# Substitutions in a minibinder against a Titin-like protein

A proline in a surface loop is the landmark of this site on the target, a Titin-like protein from Neoptera. A leucine and a phenylalanine add nonpolar surface, and several acidic side chains lie farther along. The 90-residue minibinder meets the site with its second strand, its second helix and the loop between them.

Target sequence, possibly a single domain of the protein: MANISVSAPEIQEVLPKVTPLKDIVVNEGQPAAFRAQVTGKPVPKVSWYREGALIPTSPDFQMSFEGTTASLVLNTTYEEDSGLFTLRAVNSAGQVESTARLTVKSKD

Starting binder: SREEEERLERLIEEAAEEIMALIEEAQKEPEPTTVTLKAEIMGLPVTITLTVDPEIDEYSKETIARLIRRQVRKREKERRRRERRRRRRR

Structure prediction before any mutation:
Amino acid sequence: MANISVSAPEIQEVLPKVTPLKDIVVNEGQPAAFRAQVTGKPVPKVSWYREGALIPTSPDFQMSFEGTTASLVLNTTYEEDSGLFTLRAVNSAGQVESTARLTVKSKD
Amino acid sequence: SREEEERLERLIEEAAEEIMALIEEAQKEPEPTTVTLKAEIMGLPVTITLTVDPEIDEYSKETIARLIRRQVRKREKERRRRERRRRRRR
Repeated sequence: MANISVSAPEIQEVLPKVTPLKDIVVNEGQPAAFRAQVTGKPVPKVSWYREGALIPTSPDFQMSFEGTTASLVLNTTYEEDSGLFTLRAVNSAGQVESTARLTVKSKD
Repeated sequence: SREEEERLERLIEEAAEEIMALIEEAQKEPEPTTVTLKAEIMGLPVTITLTVDPEIDEYSKETIARLIRRQVRKREKERRRRERRRRRRR
């Protein structure tokens, strides 16, 4: 009679990988969106920062992570939104970041 | 005016402090929750809604104040557009 044993599956961890964010230049009032592909095992948790401060999810800063696409969308931009935006992806294997600049030009 | 700008900043700061208090209470819940503040700032109604993840302890008043200012500017632009359309018709 053959012994049957069930071992826990081997957990493969993969450090997060993100595609580089691209700088964005828009006129005030136009929308802006940052998008990146994010992979890793376990699936990374993503967070967005502006000038080093966490951006909470809100209707003004809409965030999604569907499939492998992480997105931050500003439906309307104001000049004071200008600055460095950072996507951080974290899982049990580690973390990676990508940073890009949003420039919102004044209408005047 | 400079006086109006200073008053606006004080009101925004007060609203941000209120939202920070709501965040602190929401962080006591085990799962993400939504906080909402409804306020009137310089005669403009603003509603600030955000999701609070209790595993995150990086919320800052400065970022919240920026959200409030964005809403104030949004409401101000909407009011100006309505006033232009009304004048053009009559």

All structures and outcomes described here are model predictions, and none comes from an experiment. Each step modifies the reference, the best design so far, and is compared with it.

## Step 1: R66Y

R66Y, in the binder's second helix, greatly improves predicted binding. The original arginine lies against target R50, putting like charges side by side. Tyrosine keeps that contact, adds target F61 and D81, and hydrogen-bonds to D81. Elsewhere, binder L67 gains contact with target P56, while binder R70 sits less snugly against target D60. The benefit probably combines relief from repulsion with the fit of a neutral ring bearing a hydroxyl. This design becomes the reference.

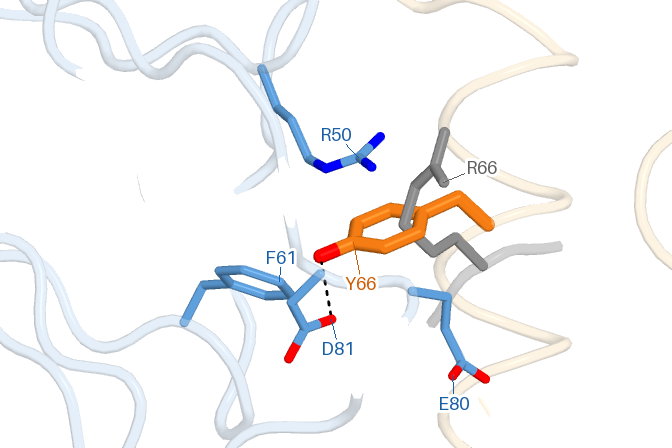
R66Y beside target R50, F61, E80 and D81, with the old side chain in gray, the new one in orange and target residues in blue. Throughout, dashed lines are the polar contacts of just the one model drawn; a bond that most other predictions lack is treated as absent in the text.

## Step 2: D53N/Y59F

With D53N/Y59F in the binder's loop, predicted binding is sharply reduced. Position 53 has no stable target contact in either design. Binder Y59 rests on target L54 and P56, whereas phenylalanine keeps only P56. Neighbouring binder E58 also loses its packing against target Y49 and its salt bridge to target R88. The loop seems to loosen, though either substitution could be responsible. Neither is kept.

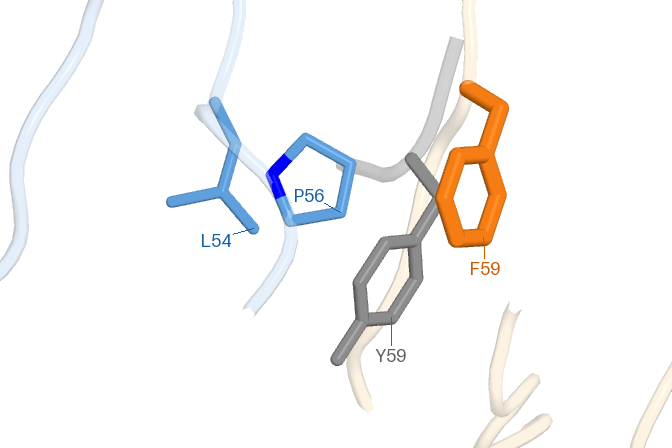
Y59F with target L54 and P56.

## Step 3: L11E

L11E leaves predicted binding unchanged. In the binder's first helix, neither the leucine nor the glutamate engages the target, which plausibly explains why the added charge matters little. The reference keeps L11.

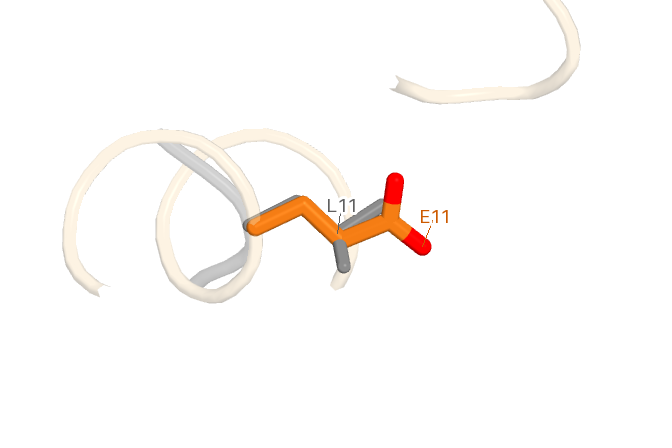
L11E, with no target residue near enough to draw.

## Step 4: Q71R

Predicted binding is essentially the same after Q71R, in the second helix. The glutamine's hydrogen bond to target D60 becomes a salt bridge. Both side chains offer the carboxylate a polar partner, and the extra charge appears to add little. Q71 stays.

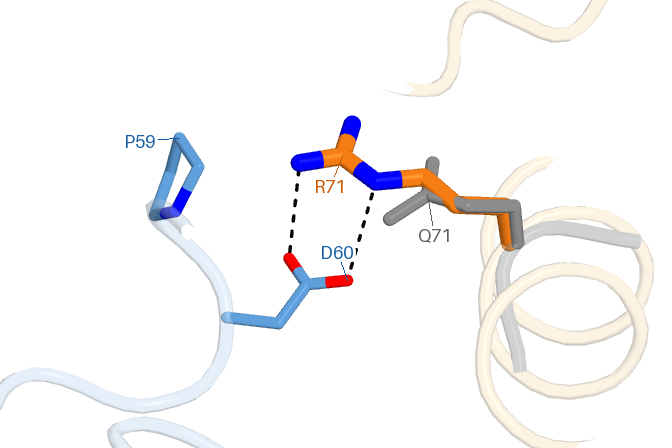
Q71R next to target P59 and D60.

## Step 5: Q71Y

At the same position, Q71Y strongly reduces predicted binding. Tyrosine only grazes target D60, and the hydrogen bond disappears. Binder K74 picks up a salt bridge to D60, which does not make up the loss. Together with Q71R, this suggests that the position suits a flexible polar donor better than a rigid ring. The substitution is dropped.

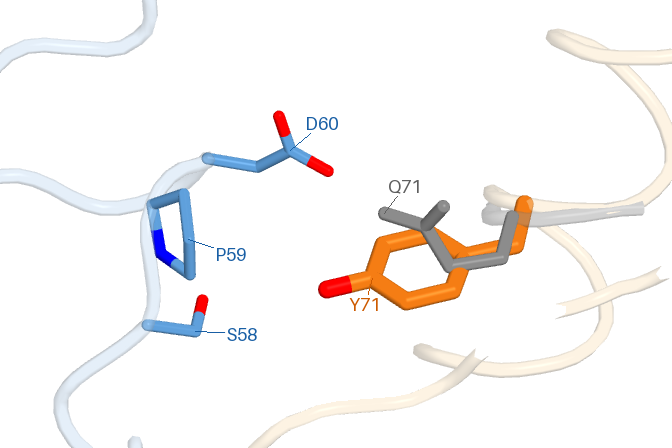
Q71Y near target S58, P59 and D60.

## Step 6: E58Q/R73Y

The pair E58Q/R73Y reduces predicted binding. In the binder's loop, E58 hydrogen-bonds to target Y49, lies against Y49 and L54, and pairs with target R88; glutamine merely brushes L54. In the second helix, R73 forms salt bridges to target E28 and E80 and touches Y78; tyrosine retains only contact with E80. Each substitution removes a complementary charge, so both may contribute. The reference stands.

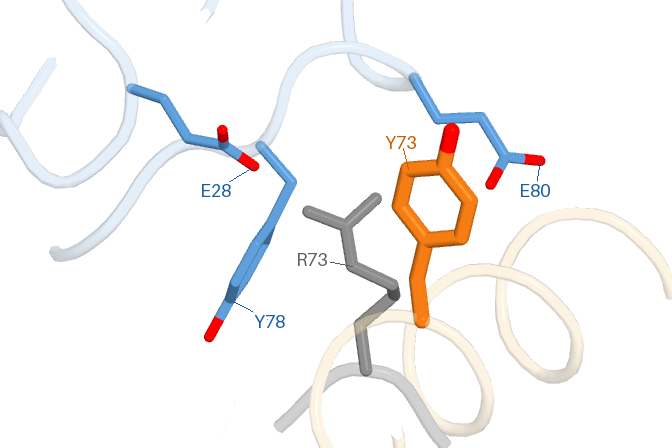
R73Y with target E28, Y78 and E80.

## Step 7: R70M/K74R

A large reduction in predicted binding follows R70M/K74R, both in the second helix. Binder R70 forms salt bridges to target D60 and D81, lies along F61 and Y78, and hydrogen-bonds to the T76 backbone. Methionine, which cannot do the polar work, holds none of these contacts. Binder R74 keeps the lysine's contact with target Y78 and adds a salt bridge to D60. Losing R70 is the likelier cause, although it is not tested alone. Both substitutions are discarded.

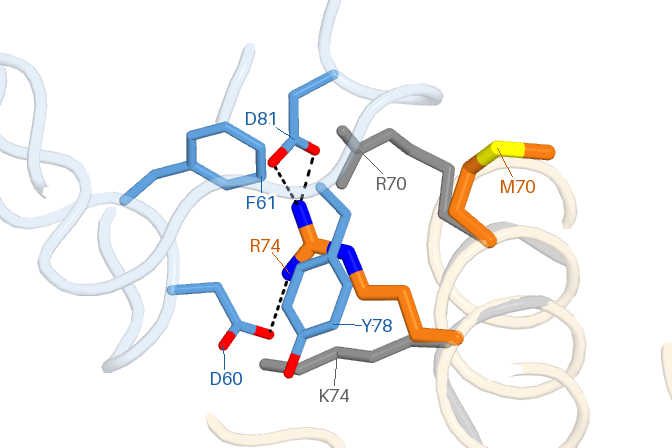
R70M/K74R with target D60, F61, Y78 and D81, the old binder overlaid on the new pose.

## Step 8: L50P/Q71F

L50P/Q71F leaves predicted binding much reduced. In the binder's second strand, proline still touches target P56 as leucine does, but it lacks a backbone NH and may strain the strand. In the helix, F71 gives up the hydrogen bond to target D60 and finds no other partner. Given Q71Y, the ring alone might explain the result, so the cost of proline is uncertain. The pair is not carried forward.

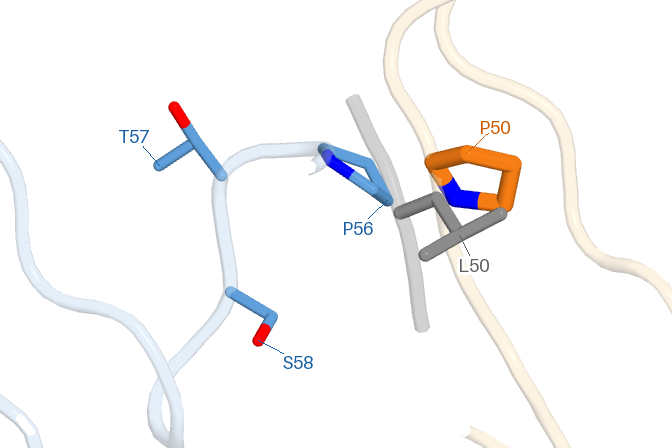
L50P alongside target P56, T57 and S58.

## Step 9: L67F

L67F, in the second helix, makes no appreciable difference to predicted binding. Phenylalanine keeps the leucine's contacts with target P56 and F61 and also reaches I55. Meanwhile, binder E58 loses its salt bridge to target R88. The nonpolar patch seems to accept either side chain, and the gain and loss may cancel. L67 remains.

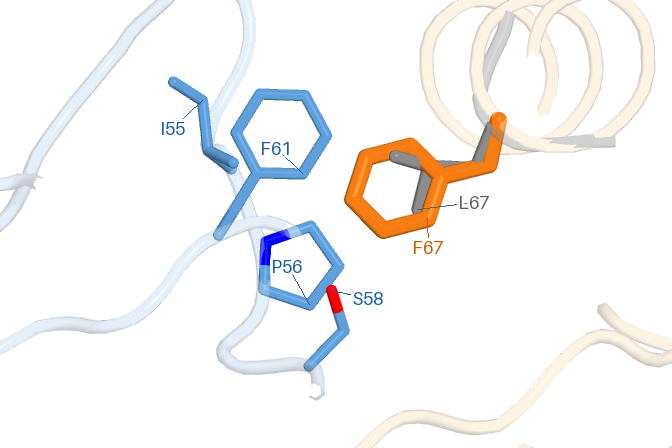
L67F among target I55, P56, S58 and F61.

## Step 10: L50I/T63M

Predicted binding is improved by L50I/T63M. On the strand, isoleucine preserves the contact with target P56. In the second helix, the short threonine only skims target A53, L54, I55 and P56, while methionine settles against that whole stretch and target R50. A long, flexible nonpolar chain probably fills this space better, though a contribution from L50I cannot be excluded. Both enter the reference.

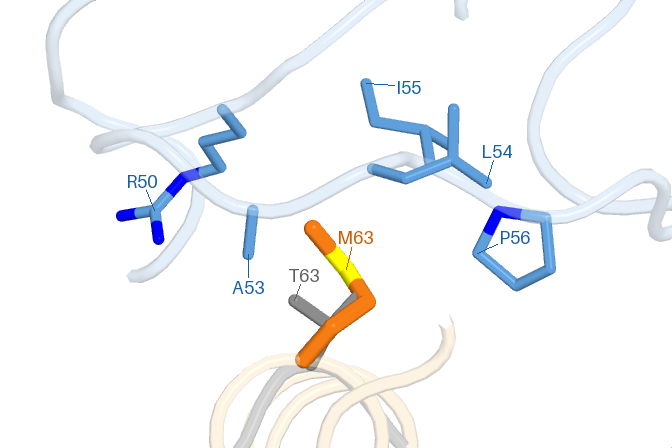
T63M with target R50, A53, L54, I55 and P56.

## Step 11: I48V/K77L

I48V/K77L improves predicted binding. Position 48, in the binder's second strand, has no lasting target contact before or after. In the second helix, K77 trades salt bridges with target E28 and D108 for leucine's close fit against E28 and Y78. Binder T49 gains contact with target P59 and binder R73 pairs with target E79, while binder R70 loses contact with target F61.

Covering the target's tyrosine may be worth more than the lysine's charge pairs, but V48 could also help by adjusting the strand. The two are carried forward together.

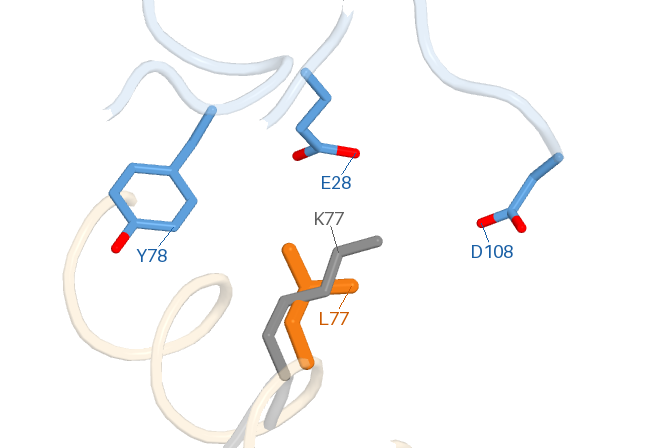
K77L beside target E28, Y78 and D108.

## Step 12: L11E

Repeated on the updated reference, L11E again leaves predicted binding unchanged. This first-helix position still makes no consistent contact with the target, and the substitution is not adopted.

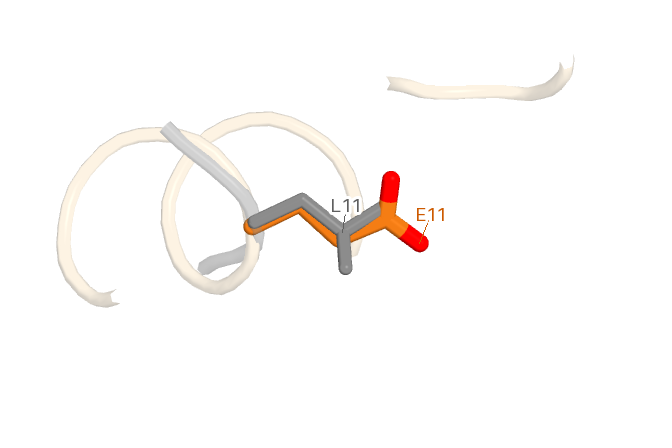
L11E, with no target residue within drawing distance.

## Step 13: Y66A

Y66A, in the second helix, results in reduced predicted binding. Alanine loses the ring's contacts with target R50, F61 and D81, including the hydrogen bond. Binder M63 also parts from target L54 and P56, and binder T49 from target P59, although binder R70 gains packing against target D60 and F61. Since alanine also avoids repelling R50, the tyrosine appears to contribute more than neutrality. Y66 is retained.

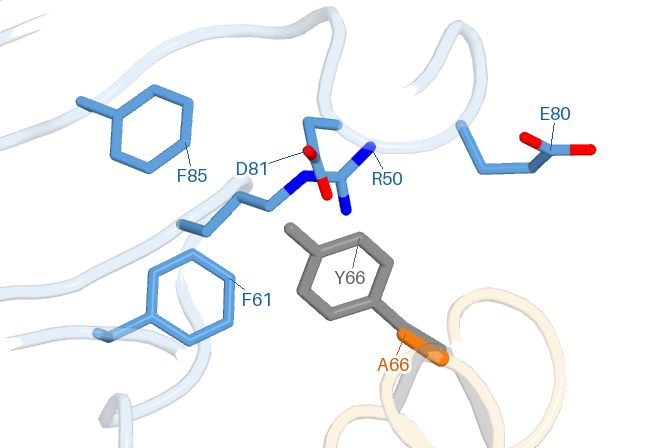
Y66A with target R50, F61, E80, D81 and F85.

## Step 14: R86G

Predicted binding holds steady with R86G. The position lies near the far end of the second helix, where neither residue engages the target. Glycine tends to weaken helices, but fraying here would presumably spare the interface. The reference keeps R86.

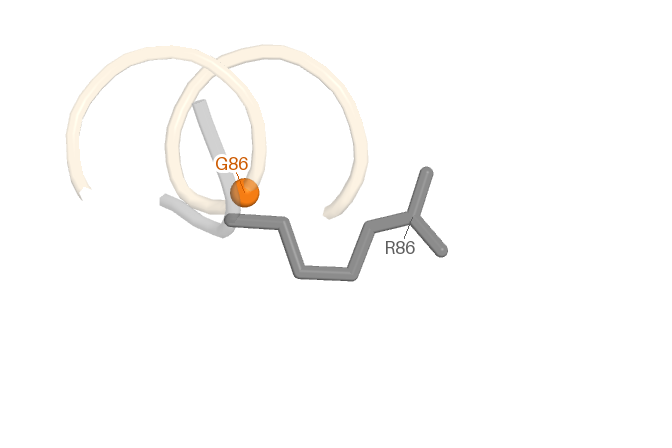
R86G, with no target residue close enough to show.

## Step 15: E5R/E29R

The charge reversals E5R/E29R leave predicted binding about where it is. Binder position 5 is in the first helix and position 29 in a loop. Neither has a regular target partner before or after, so the arginines apparently gain nothing from the acidic site. They are not kept.

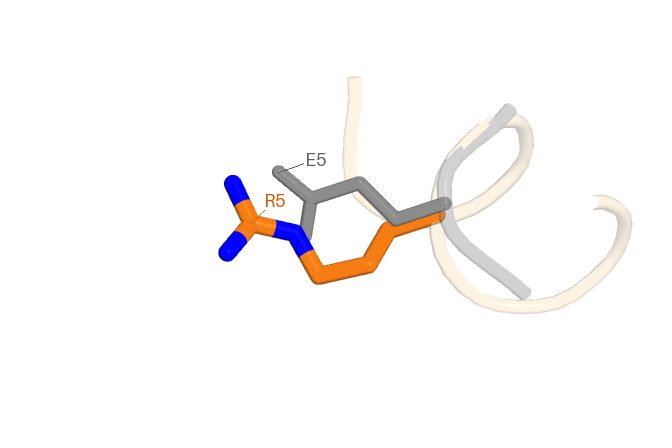
E5R, with no target residue in range to draw.

## Step 16: R75Q

After R75Q, predicted binding is unchanged. Although it belongs to the binder's interface helix, position 75 forms no persistent target contact as arginine or glutamine, which likely makes its charge dispensable. The reference stays as it is.

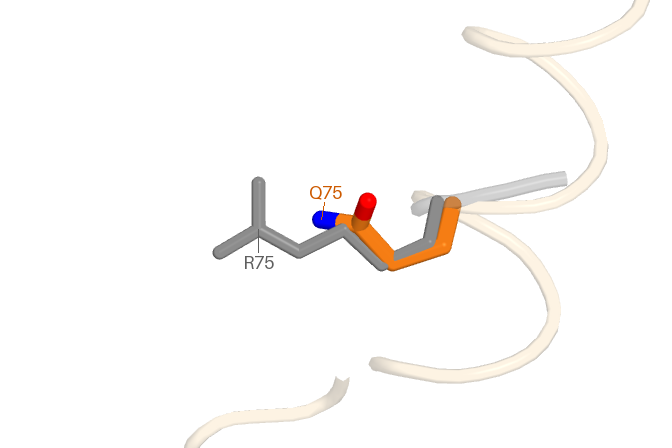
R75Q, with no target residue near enough to appear.

## Final design: I48V/L50I/T63M/R66Y/K77L

The best design is the reference from step 11, which also carries the substitutions of steps 1 and 10. Its predicted binding is greatly improved over the start, and its interface is modelled with confidence.

Final binder: SREEEERLERLIEEAAEEIMALIEEAQKEPEPTTVTLKAEIMGLPVTVTITVDPEIDEYSKEMIAYLIRRQVRKRELERRRRERRRRRRR

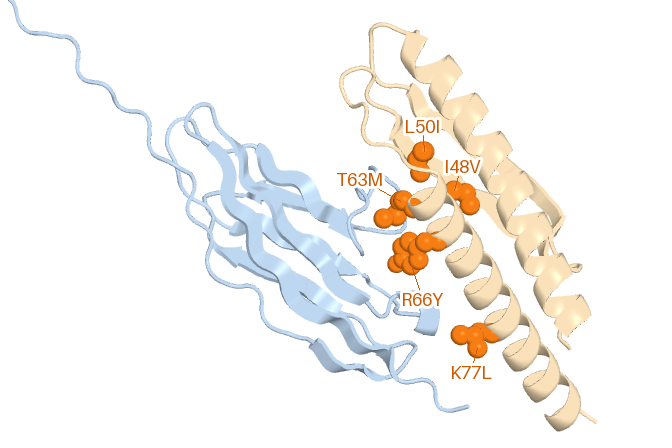
The final complex, with the target in pale blue, the binder in pale orange and side chains that differ from the start as orange spheres.

## What this target wants from a binder

The predictions favor nonpolar cover over target L54, P56 and F61, supplied by binder I50, I56, Y59, M63 and L67, with phenylalanine tolerated at 67. Beside this patch, binder T51 makes a backbone hydrogen bond to target T57. At binder position 66, they prefer tyrosine, which spans target R50, F61 and D81, to either a positive charge or a small side chain.

Facing the target's acidic residues, the predictions favor arginine at binder positions 70 and 73, and glutamine or arginine at 71. They also favor leucine at 77 against target Y78, and glutamate at 58 against target Y49. Only binder positions 66, 67 and 71 are probed alone at the interface, so the other preferences are less certain.

The modelled results argue against aromatic rings at binder position 71 and, more tentatively, against neutralizing 58, 70 or 73, putting proline in the second strand, or altering the D53 and Y59 pair. Substitutions at 5, 11, 29, 75 and 86 bring no predicted benefit.